# Designing a nanobody against ferredoxin

An aromatic phenylalanine ends the target chain of ferredoxin, a small iron–sulfur electron carrier. It belongs to a binding site made mostly of loops, beside an acidic helix. The binder is a 120-residue nanobody. All structures and binding effects here come from computation, so none is an experimental finding.

Target sequence: MAKVKSEDKEIEVKDGDFIKDACEEIGVIIACADGTCGVCKVEVEEGMENLNEINEAEKEMGCEGNERLGCQCKIKKGEIKINPVF

Starting nanobody: QVQLQESGGGLVQAGGSLRLSCAASGRISGRPRMAWFRQTPGKEREFVAAIRWDDGTTLYADSVKGRLTISRGNAKNTVSLQMNVLKPDDTAVYYCAAILEVDDKYYLYWGQGTQVTVSS

Structure prediction before any mutation:
């Protein structure tokens, strides 16, 4: 089991699964699943290497550096720590 | 229970302006995180704008940058969307969305929507 963490929560996620449900528990706005909105943007403070590669939808929404869209991320294994941008 | 109420929609000519408002009410802990979306029939909801309450940081869809402005409203738990230089493509039902914390869990709430129609 992988873990998605914030400052005050840890959520278990199955290896290889999307993290969007965990993001919602952390307080990220997940309003679409196709990457056409930027409101689900998160900062990945730790564990970026444990996520799938950034995709074109994320690049089009302006994700740079440690930014990802919470609805587009899968966690391969291990742990990540994220913070909602909005 | 929590309720979101939009207001300010209507019919306007191309190039015109409208100001939408959304108020969150009910038993709410903390500050709601609020955003605007819009939807035309047969399409998925499209993100329009969001605002971060702590420092006022905003996010806009590219299609509305420079024309629409999200801001905190005058009343507690209220946001507004100033819409300028409106185009027929802006015609949609505009929804307020909010993330609210209830019993240590976060929930996404939607308003009922307000129709904005931009005629050419």

Residues are numbered sequentially along each chain, without an antibody numbering scheme. At the start, the nanobody's Arg33, Ala50, Arg52 and Leu59 surround that phenylalanine, target Phe86. Its third binding loop, CDR3, meets target Lys9, Ile26, Gly27 and Ile29, while framework aromatics lie against target Ala31, Cys37 and Val39.

Each step mutates the best nanobody so far, called the reference, and is compared with it.

## Step 1: Thr57→Arg

What does Thr57→Arg do in CDR2?

Result: Predicted affinity is higher. Threonine only grazes target Phe86, whereas arginine lies against target Val85 and Phe86 and forms a salt bridge with target Glu67. Its reach and charge seem to outweigh the nearby positive charge of target Lys41. This variant becomes the reference.

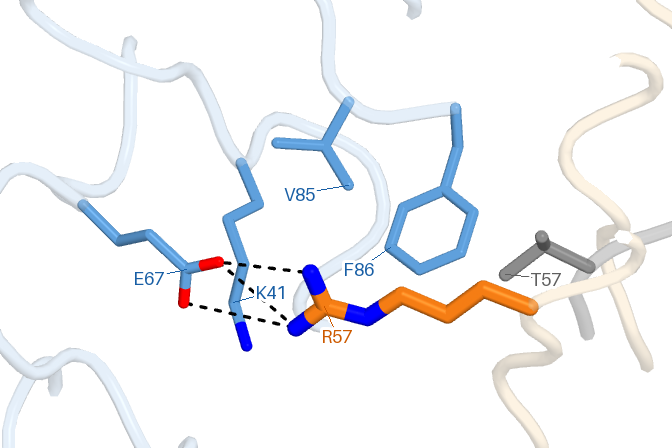
Thr57→Arg with target Lys41, Glu67, Val85 and Phe86; close-ups show old side chains in gray, new ones in orange and target residues in blue. In every panel, a dashed line is a polar contact in that particular model; the description keeps to bonds found in a majority of the models.

## Step 2: Glu101→His and Asp104→Gly

How does CDR3 respond to Glu101→His with Asp104→Gly?

Result: The pair is predicted to be very harmful. In the reference, Glu101 sits near the like charge of target Asp8, and the backbone of Asp104 hydrogen-bonds to target Lys9. The variant has no reliable placement on the target. Glycine may loosen the loop, but the two effects cannot be separated.

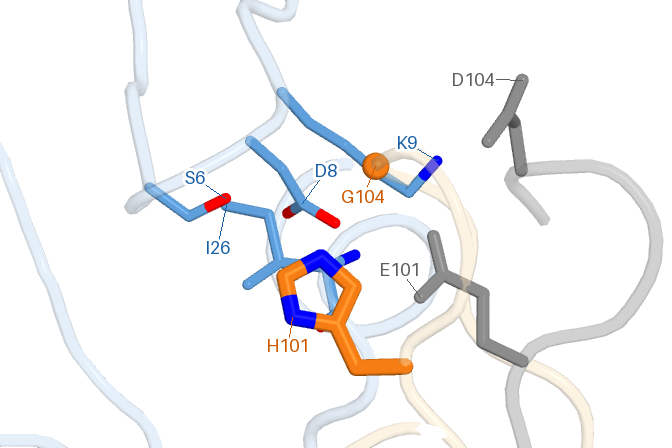
Glu101→His and Asp104→Gly laid onto the earlier pose, with target Asp8 and Lys9.

## Step 3: Arg52→Gln and Arg57→Lys

What follows from Arg52→Gln and Arg57→Lys in CDR2?

Result: By the model, the nanobody is far less likely to bind. In the current reference, Arg52 forms a salt bridge with target Glu43 and Arg57 with target Glu67, and both touch target Val85. No dependable pose remains. Glutamine lacks the charge and lysine the broad guanidinium group, and either loss could matter.

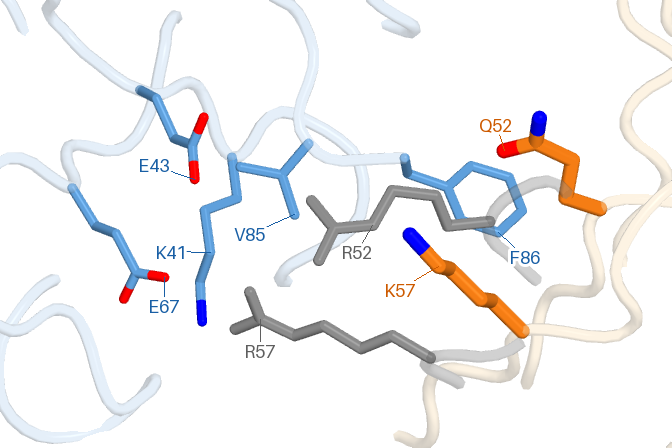
Arg52→Gln and Arg57→Lys with target Glu43, Glu67, Val85 and Phe86.

## Step 4: Leu108→Met

How does Leu108→Met fare in CDR3?

Result: The modelled interaction gets weaker. Leucine has no lasting target contact at this stage. Methionine reaches target Ala31, but the pose shifts: nanobody Phe37 moves from that alanine to target Cys37, and nanobody Arg33 loses its hydrogen bond to target Gly27. The rearrangement may cost more than the new contact offers.

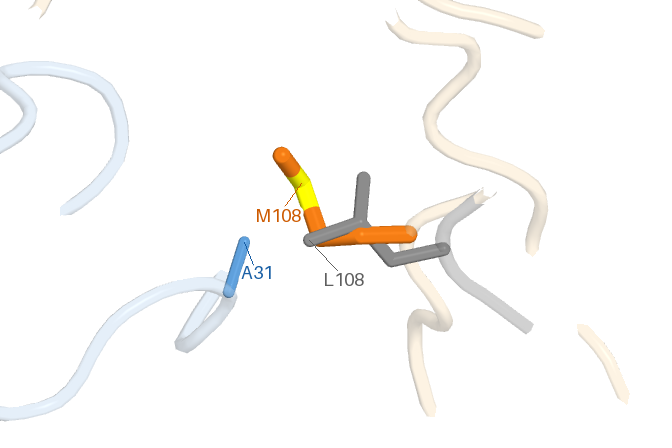
Leu108→Met with target Ala31, the old binder laid onto the new pose.

## Step 5: Asp104→Glu and Tyr106→Leu

What happens with Asp104→Glu and Tyr106→Leu in CDR3?

Result: Together they are predicted to destabilize the complex. Glu104 only brushes target Lys9, without the backbone hydrogen bond that Asp104 makes. Tyrosine covers target Lys9, Ile26 and Gly27, while the smaller leucine keeps only Gly27. Both positions lose contact, so neither takes the blame alone.

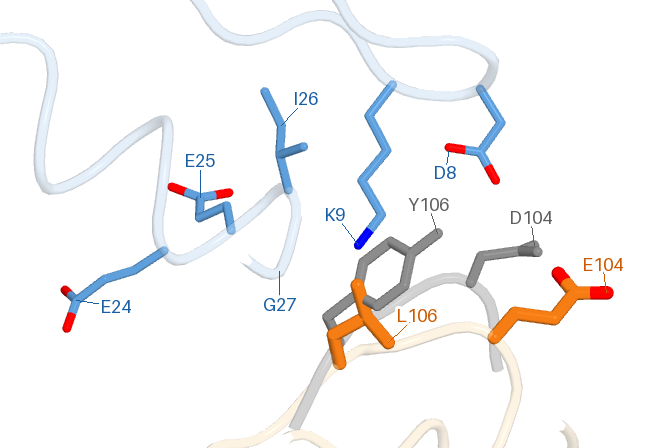
Asp104→Glu and Tyr106→Leu with target Lys9, Ile26 and Gly27.

## Step 6: Lys105→Arg

What is the effect of Lys105→Arg in CDR3?

Result: The mutation is predicted to be harmless, with essentially no change. The charge is conserved, and neither side chain steadily touches the target in this pose. The reference keeps its lysine.

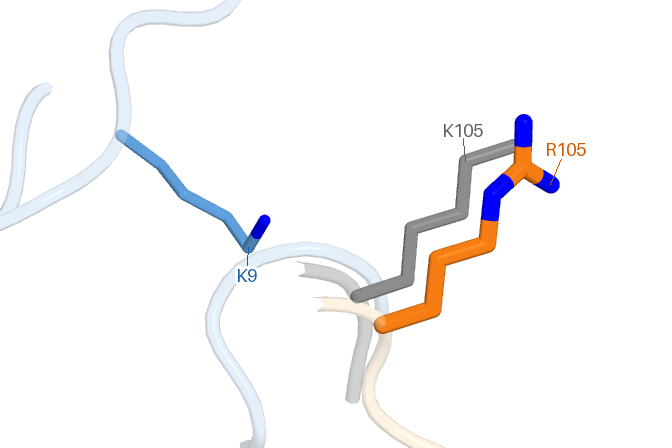
Lys105→Arg with target Lys9.

## Step 7: Arg57→Ile and Tyr106→Phe

How do Arg57→Ile in CDR2 and Tyr106→Phe in CDR3 combine?

Result: Predicted affinity is much lower, and the model cannot place the nanobody with confidence. Isoleucine cannot reproduce the salt bridge from Arg57 to target Glu67. Phenylalanine removes the hydroxyl from a ring that rests on target Lys9, Ile26 and Gly27. This step cannot apportion the loss.

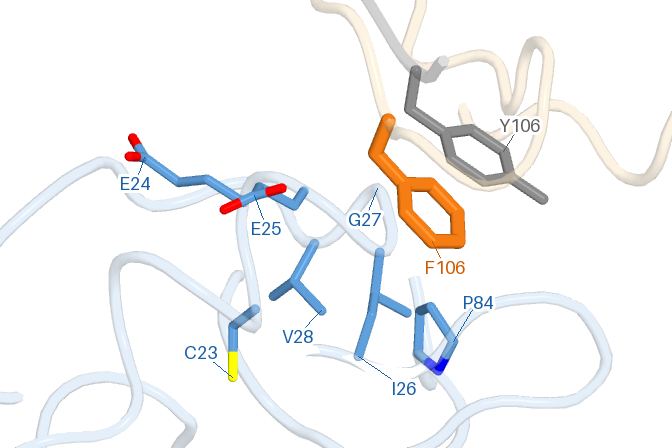
Tyr106→Phe laid onto the earlier pose, with target Glu25, Ile26 and Gly27.

## Step 8: Ile99→Leu and Tyr107→Arg

What do Ile99→Leu and Tyr107→Arg do to CDR3?

Result: They are predicted to stabilize the complex. Leucine keeps isoleucine's contacts with target Gly27 and Ile29 and adds Val28, perhaps because its branch sits farther from the backbone. Tyr107 makes no steady contact, while arginine just reaches the acidic target Glu24.

Elsewhere, nanobody Glu101 gains a salt bridge with target Lys9, and nanobody Arg57 a hydrogen bond to the target's Val85 backbone, although nanobody Arg33 loses its bond to target Gly27. The credit belongs to the pair, and both enter the reference.

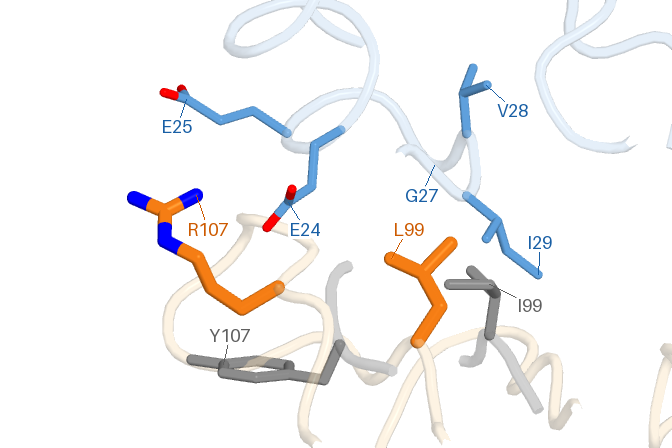
Ile99→Leu and Tyr107→Arg with target Glu24, Gly27, Val28 and Ile29.

## Step 9: Ala50→Trp and Leu108→Tyr

What comes of Ala50→Trp in CDR2 with Leu108→Tyr in CDR3?

Result: The model makes binding far less likely and finds no trustworthy pose. Ala50 sits against target Phe86. In the new reference, Leu108 touches target Ile29 and Ala31, and its backbone hydrogen-bonds to target Glu24. A large ring could crowd either spot.

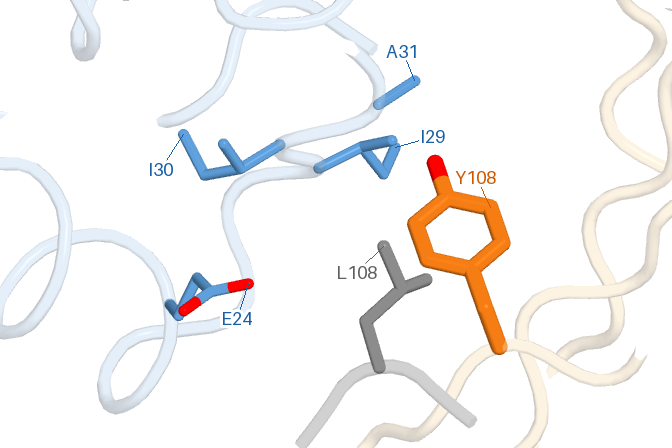
Leu108→Tyr with target Glu24, Ile29 and Ala31.

## Step 10: Tyr106→Phe

What does Tyr106→Phe do by itself?

Result: It is predicted to be harmful. The ring still lies on target Lys9, Ile26 and Gly27, but loses the packing and backbone-to-backbone hydrogen bond that Tyr106 now has with target Glu25. That bond does not use the hydroxyl, so any role for the hydroxyl is probably indirect, in seating the loop.

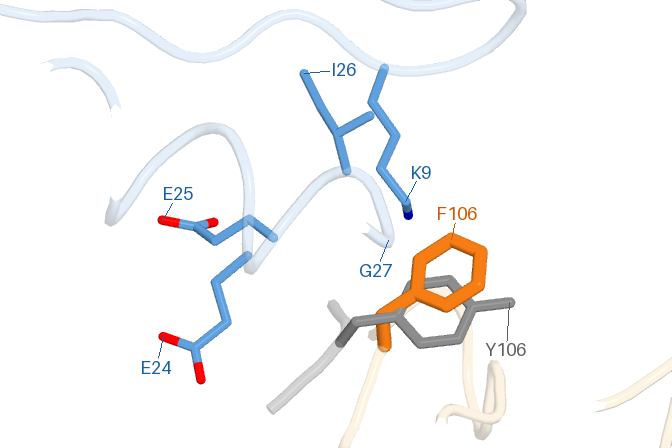
Tyr106→Phe with target Lys9, Glu25, Ile26 and Gly27.

## Step 11: Ala50→Asn and Leu99→Val

How does the nanobody take Ala50→Asn in CDR2 and Leu99→Val in CDR3?

Result: Predicted affinity is lower. Asparagine still touches target Phe86, but nanobody Arg52 no longer rests against it. Valine keeps target Gly27 and Ile29 and loses Val28. Its shorter reach or asparagine's polarity beside the aromatic ring could be responsible.

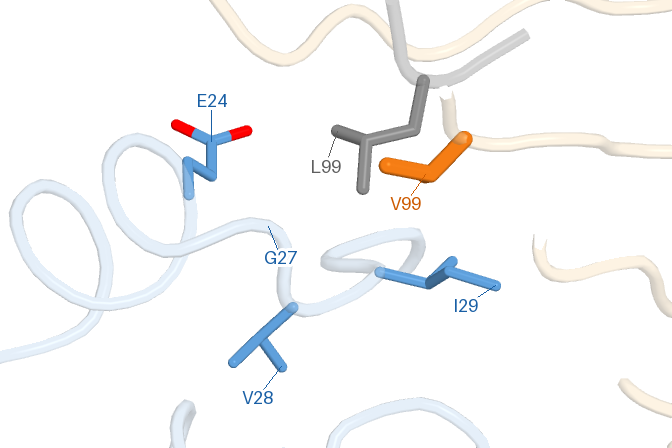
Leu99→Val with target Gly27, Val28 and Ile29.

## Step 12: Thr58→Tyr and Leu108→Pro

What changes with Thr58→Tyr in CDR2 and Leu108→Pro in CDR3?

Result: The modelled interaction weakens. Position 58 only skims target Phe86 with either side chain. Proline, which has no backbone NH, touches target Glu24 but loses leucine's hydrogen bond to it, along with the packing on target Ile29 and Ala31. Nanobody Arg33 also lets go of target Phe86. The contacts point toward proline, though it is not tested alone.

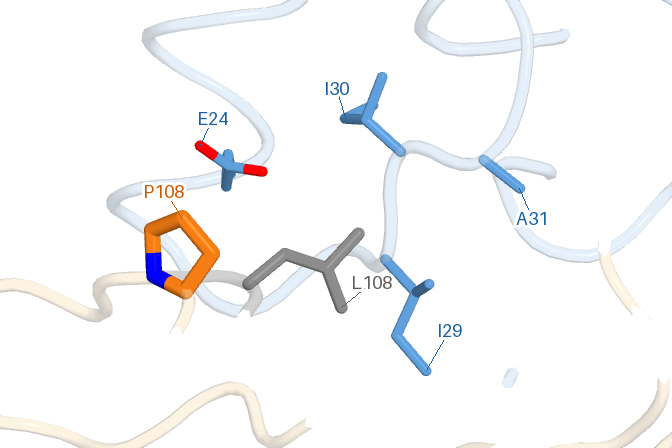
Leu108→Pro with target Glu24, Ile29 and Ala31.

## Step 13: Ala50→Leu and Leu108→Asn

How do Ala50→Leu and Leu108→Asn affect the interface?

Result: They are predicted to destabilize the complex severely, leaving no convincing pose. Leucine adds bulk where alanine meets target Phe86, and asparagine puts a polar amide where Leu108 meets the nonpolar target Ile29 and Ala31. Either could be a poor match.

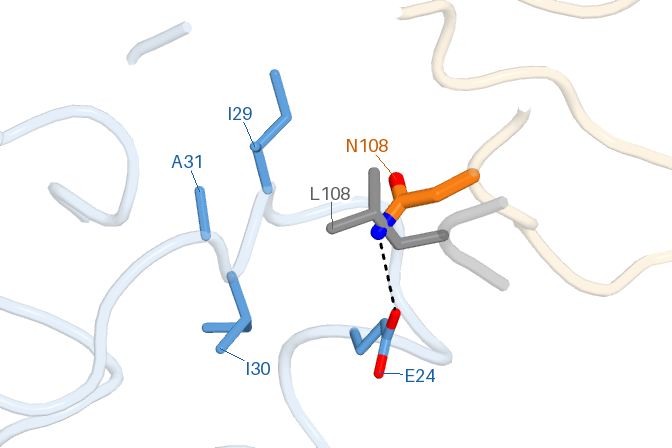
Leu108→Asn with target Glu24, Ile29 and Ala31.

## Step 14: Arg107→Gln

What is the outcome of Arg107→Gln in CDR3?

Result: The nanobody is less likely to bind, by the model. Arginine's light touch on target Glu24 disappears, and nanobody Ala50 and Arg52 stop packing against target Phe86. So slight a direct contact hardly explains the result, though a positive charge may help near the acidic helix.

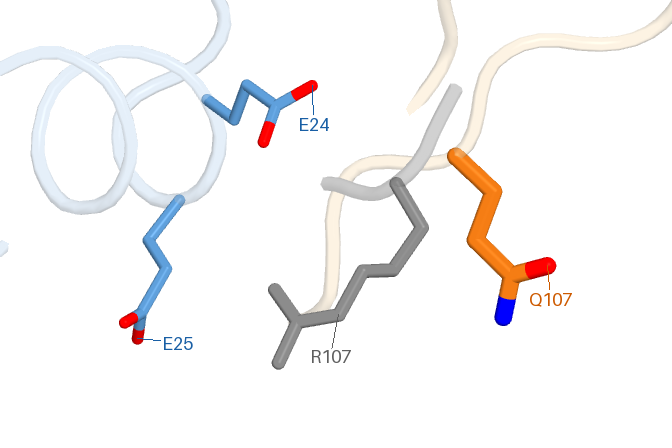
Arg107→Gln with target Glu24 and Glu25.

## Step 15: Arg52→Lys and Glu101→Arg

What happens when Arg52→Lys in CDR2 accompanies Glu101→Arg in CDR3?

Result: Predicted affinity is far lower, and the pose becomes uncertain. Arg52 lies against target Phe86, and lysine keeps its charge but not its flat end group. Reversing the charge of Glu101 removes a salt bridge and could repel its partner, target Lys9. Their shares are unknown.

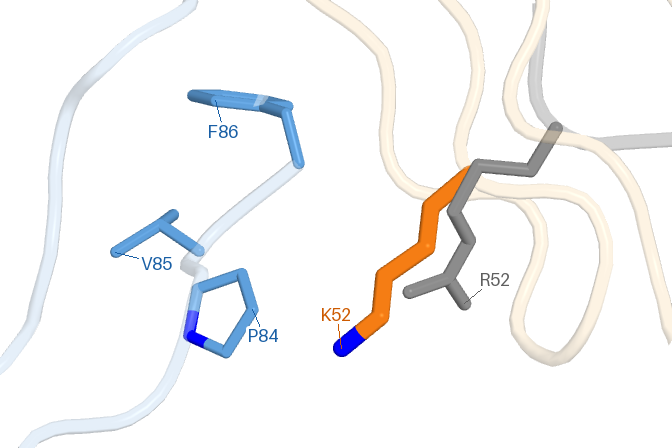
Arg52→Lys with target Pro84, Val85 and Phe86.

## Step 16: Ala50→Pro and Arg52→Lys

How does CDR2 handle Ala50→Pro with Arg52→Lys?

Result: This pair is predicted to be very harmful, with no reliable binding pose. Both original residues touch target Phe86, and proline may distort the backbone beneath it. Lys52 is common to this step and the previous one, which casts suspicion on it without isolating it.

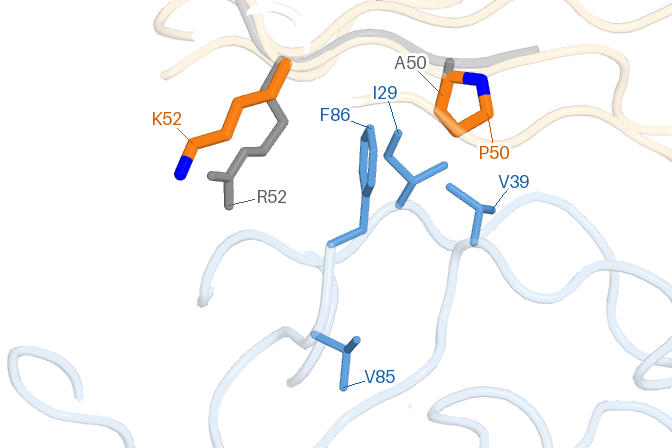
Ala50→Pro and Arg52→Lys laid onto the earlier pose, with target Val85 and Phe86.

## Step 17: Arg33→Lys and Lys105→Arg

What do Arg33→Lys in CDR1 and Lys105→Arg in CDR3 do together?

Result: The modelled interaction gets much stronger. Lys33 keeps arginine's packing on target Ile29 and Phe86 and its hydrogen bond to the Phe86 backbone, and adds one to the target's Gly27 backbone. Its compact amine may fit better between these segments. Arg105 retains the salt bridge that Lys105 now makes with target Glu25 and also reaches target Ile11.

Nanobody Arg52 gains a hydrogen bond to the target's Phe86 backbone, and nanobody Asp104 a salt bridge with target Lys9. Lys105→Arg is neutral in step 6, but it has no steady target contact there, so Lys33 cannot claim all the credit. Both join the reference.

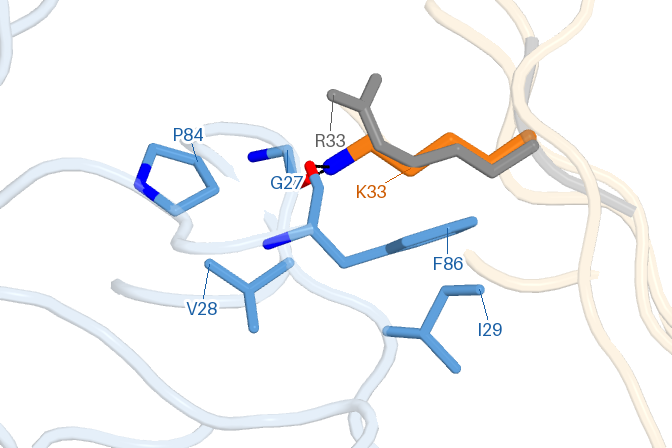
Arg33→Lys with target Gly27, Ile29 and Phe86.

## Step 18: Tyr106→Trp

How does Tyr106→Trp fare in CDR3?

Result: Predicted affinity drops sharply. Tryptophan keeps the backbone hydrogen bond to target Glu25 and the packing on target Glu25, Ile26 and Gly27, but loses target Lys9. Nanobody Asp104 also loses its hydrogen bond and salt bridge to that lysine. Since phenylalanine is disfavored too, the spot seems to suit tyrosine's particular shape and polarity.

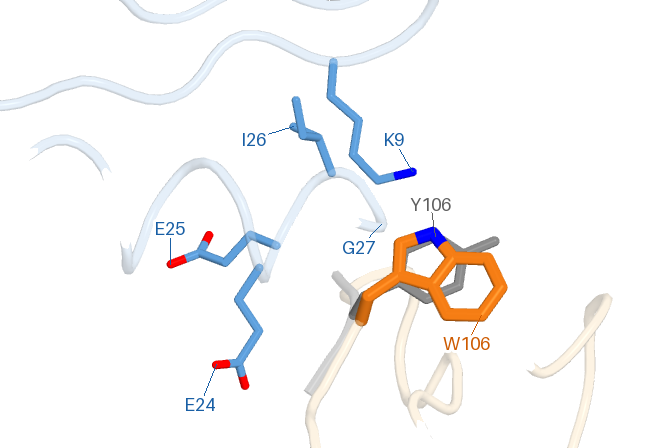
Tyr106→Trp with target Lys9, Glu25, Ile26 and Gly27.

## Step 19: Arg52→Ser and Glu101→Thr

What follows from Arg52→Ser in CDR2 and Glu101→Thr in CDR3?

Result: The mutations are predicted to destabilize the complex greatly. Serine hardly reaches target Phe86, giving up arginine's packing and hydrogen bond. Threonine loses the salt bridge to target Lys9, and nanobody Asp104 loses its own salt bridge there. Separate parts of the interface suffer together, so neither mutation can be singled out.

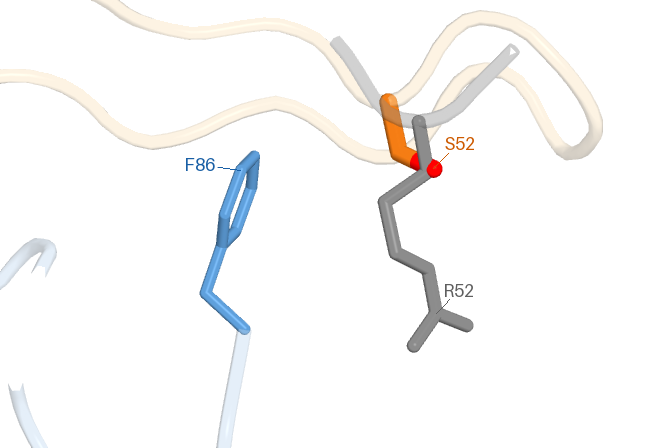
Arg52→Ser with target Phe86.

## What this target wants from a binder

The best design is the reference from step 17, carrying Arg33→Lys, Thr57→Arg, Ile99→Leu, Lys105→Arg and Tyr107→Arg. Its predicted affinity is much higher than the starting nanobody's, and its interface is modelled with confidence.

Final nanobody: QVQLQESGGGLVQAGGSLRLSCAASGRISGRPKMAWFRQTPGKEREFVAAIRWDDGRTLYADSVKGRLTISRGNAKNTVSLQMNVLKPDDTAVYYCAALLEVDDRYRLYWGQGTQVTVSS

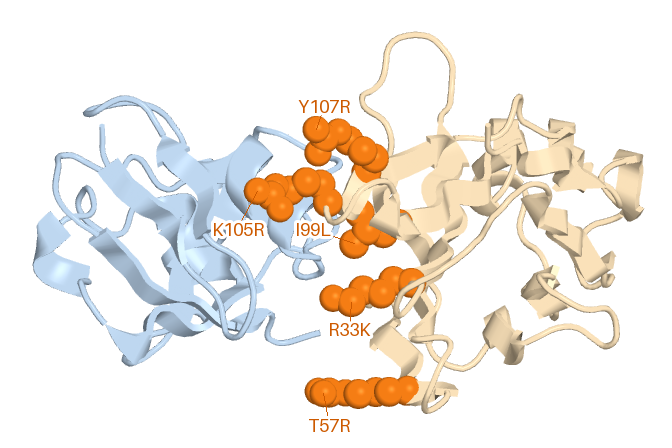
The final complex, with the target in pale blue, the binder in pale orange and side chains that differ from the start as orange spheres.

Around target Val85 and Phe86, the predictions favor long, positive side chains that hydrogen-bond to the target backbone: the binder's Lys33, Arg52 and Arg57. Its small Ala50 and nonpolar Leu59 complete the surroundings of the ring.

Along the target's helix and the loop after it, they favor binder Tyr106 over target Lys9 and Glu25 to Gly27, and leucines at binder positions 99 and 108 against target Ile29. Charges are matched locally, with the binder's acidic Glu101 and Asp104 at target Lys9, and its Arg105 and Arg107 toward target Glu25 and Glu24. The framework's Phe37, Phe47 and Trp110 cover target Ala31, Cys37 and Val39, though these positions go untested.

The predictions argue most directly against phenylalanine or tryptophan at binder position 106, glutamine at 107 and methionine at 108. Every variant that replaces the binder's Ala50, Arg52, Glu101 or Asp104 also fares worse, but always with a second mutation, so the case for keeping each of them is less certain.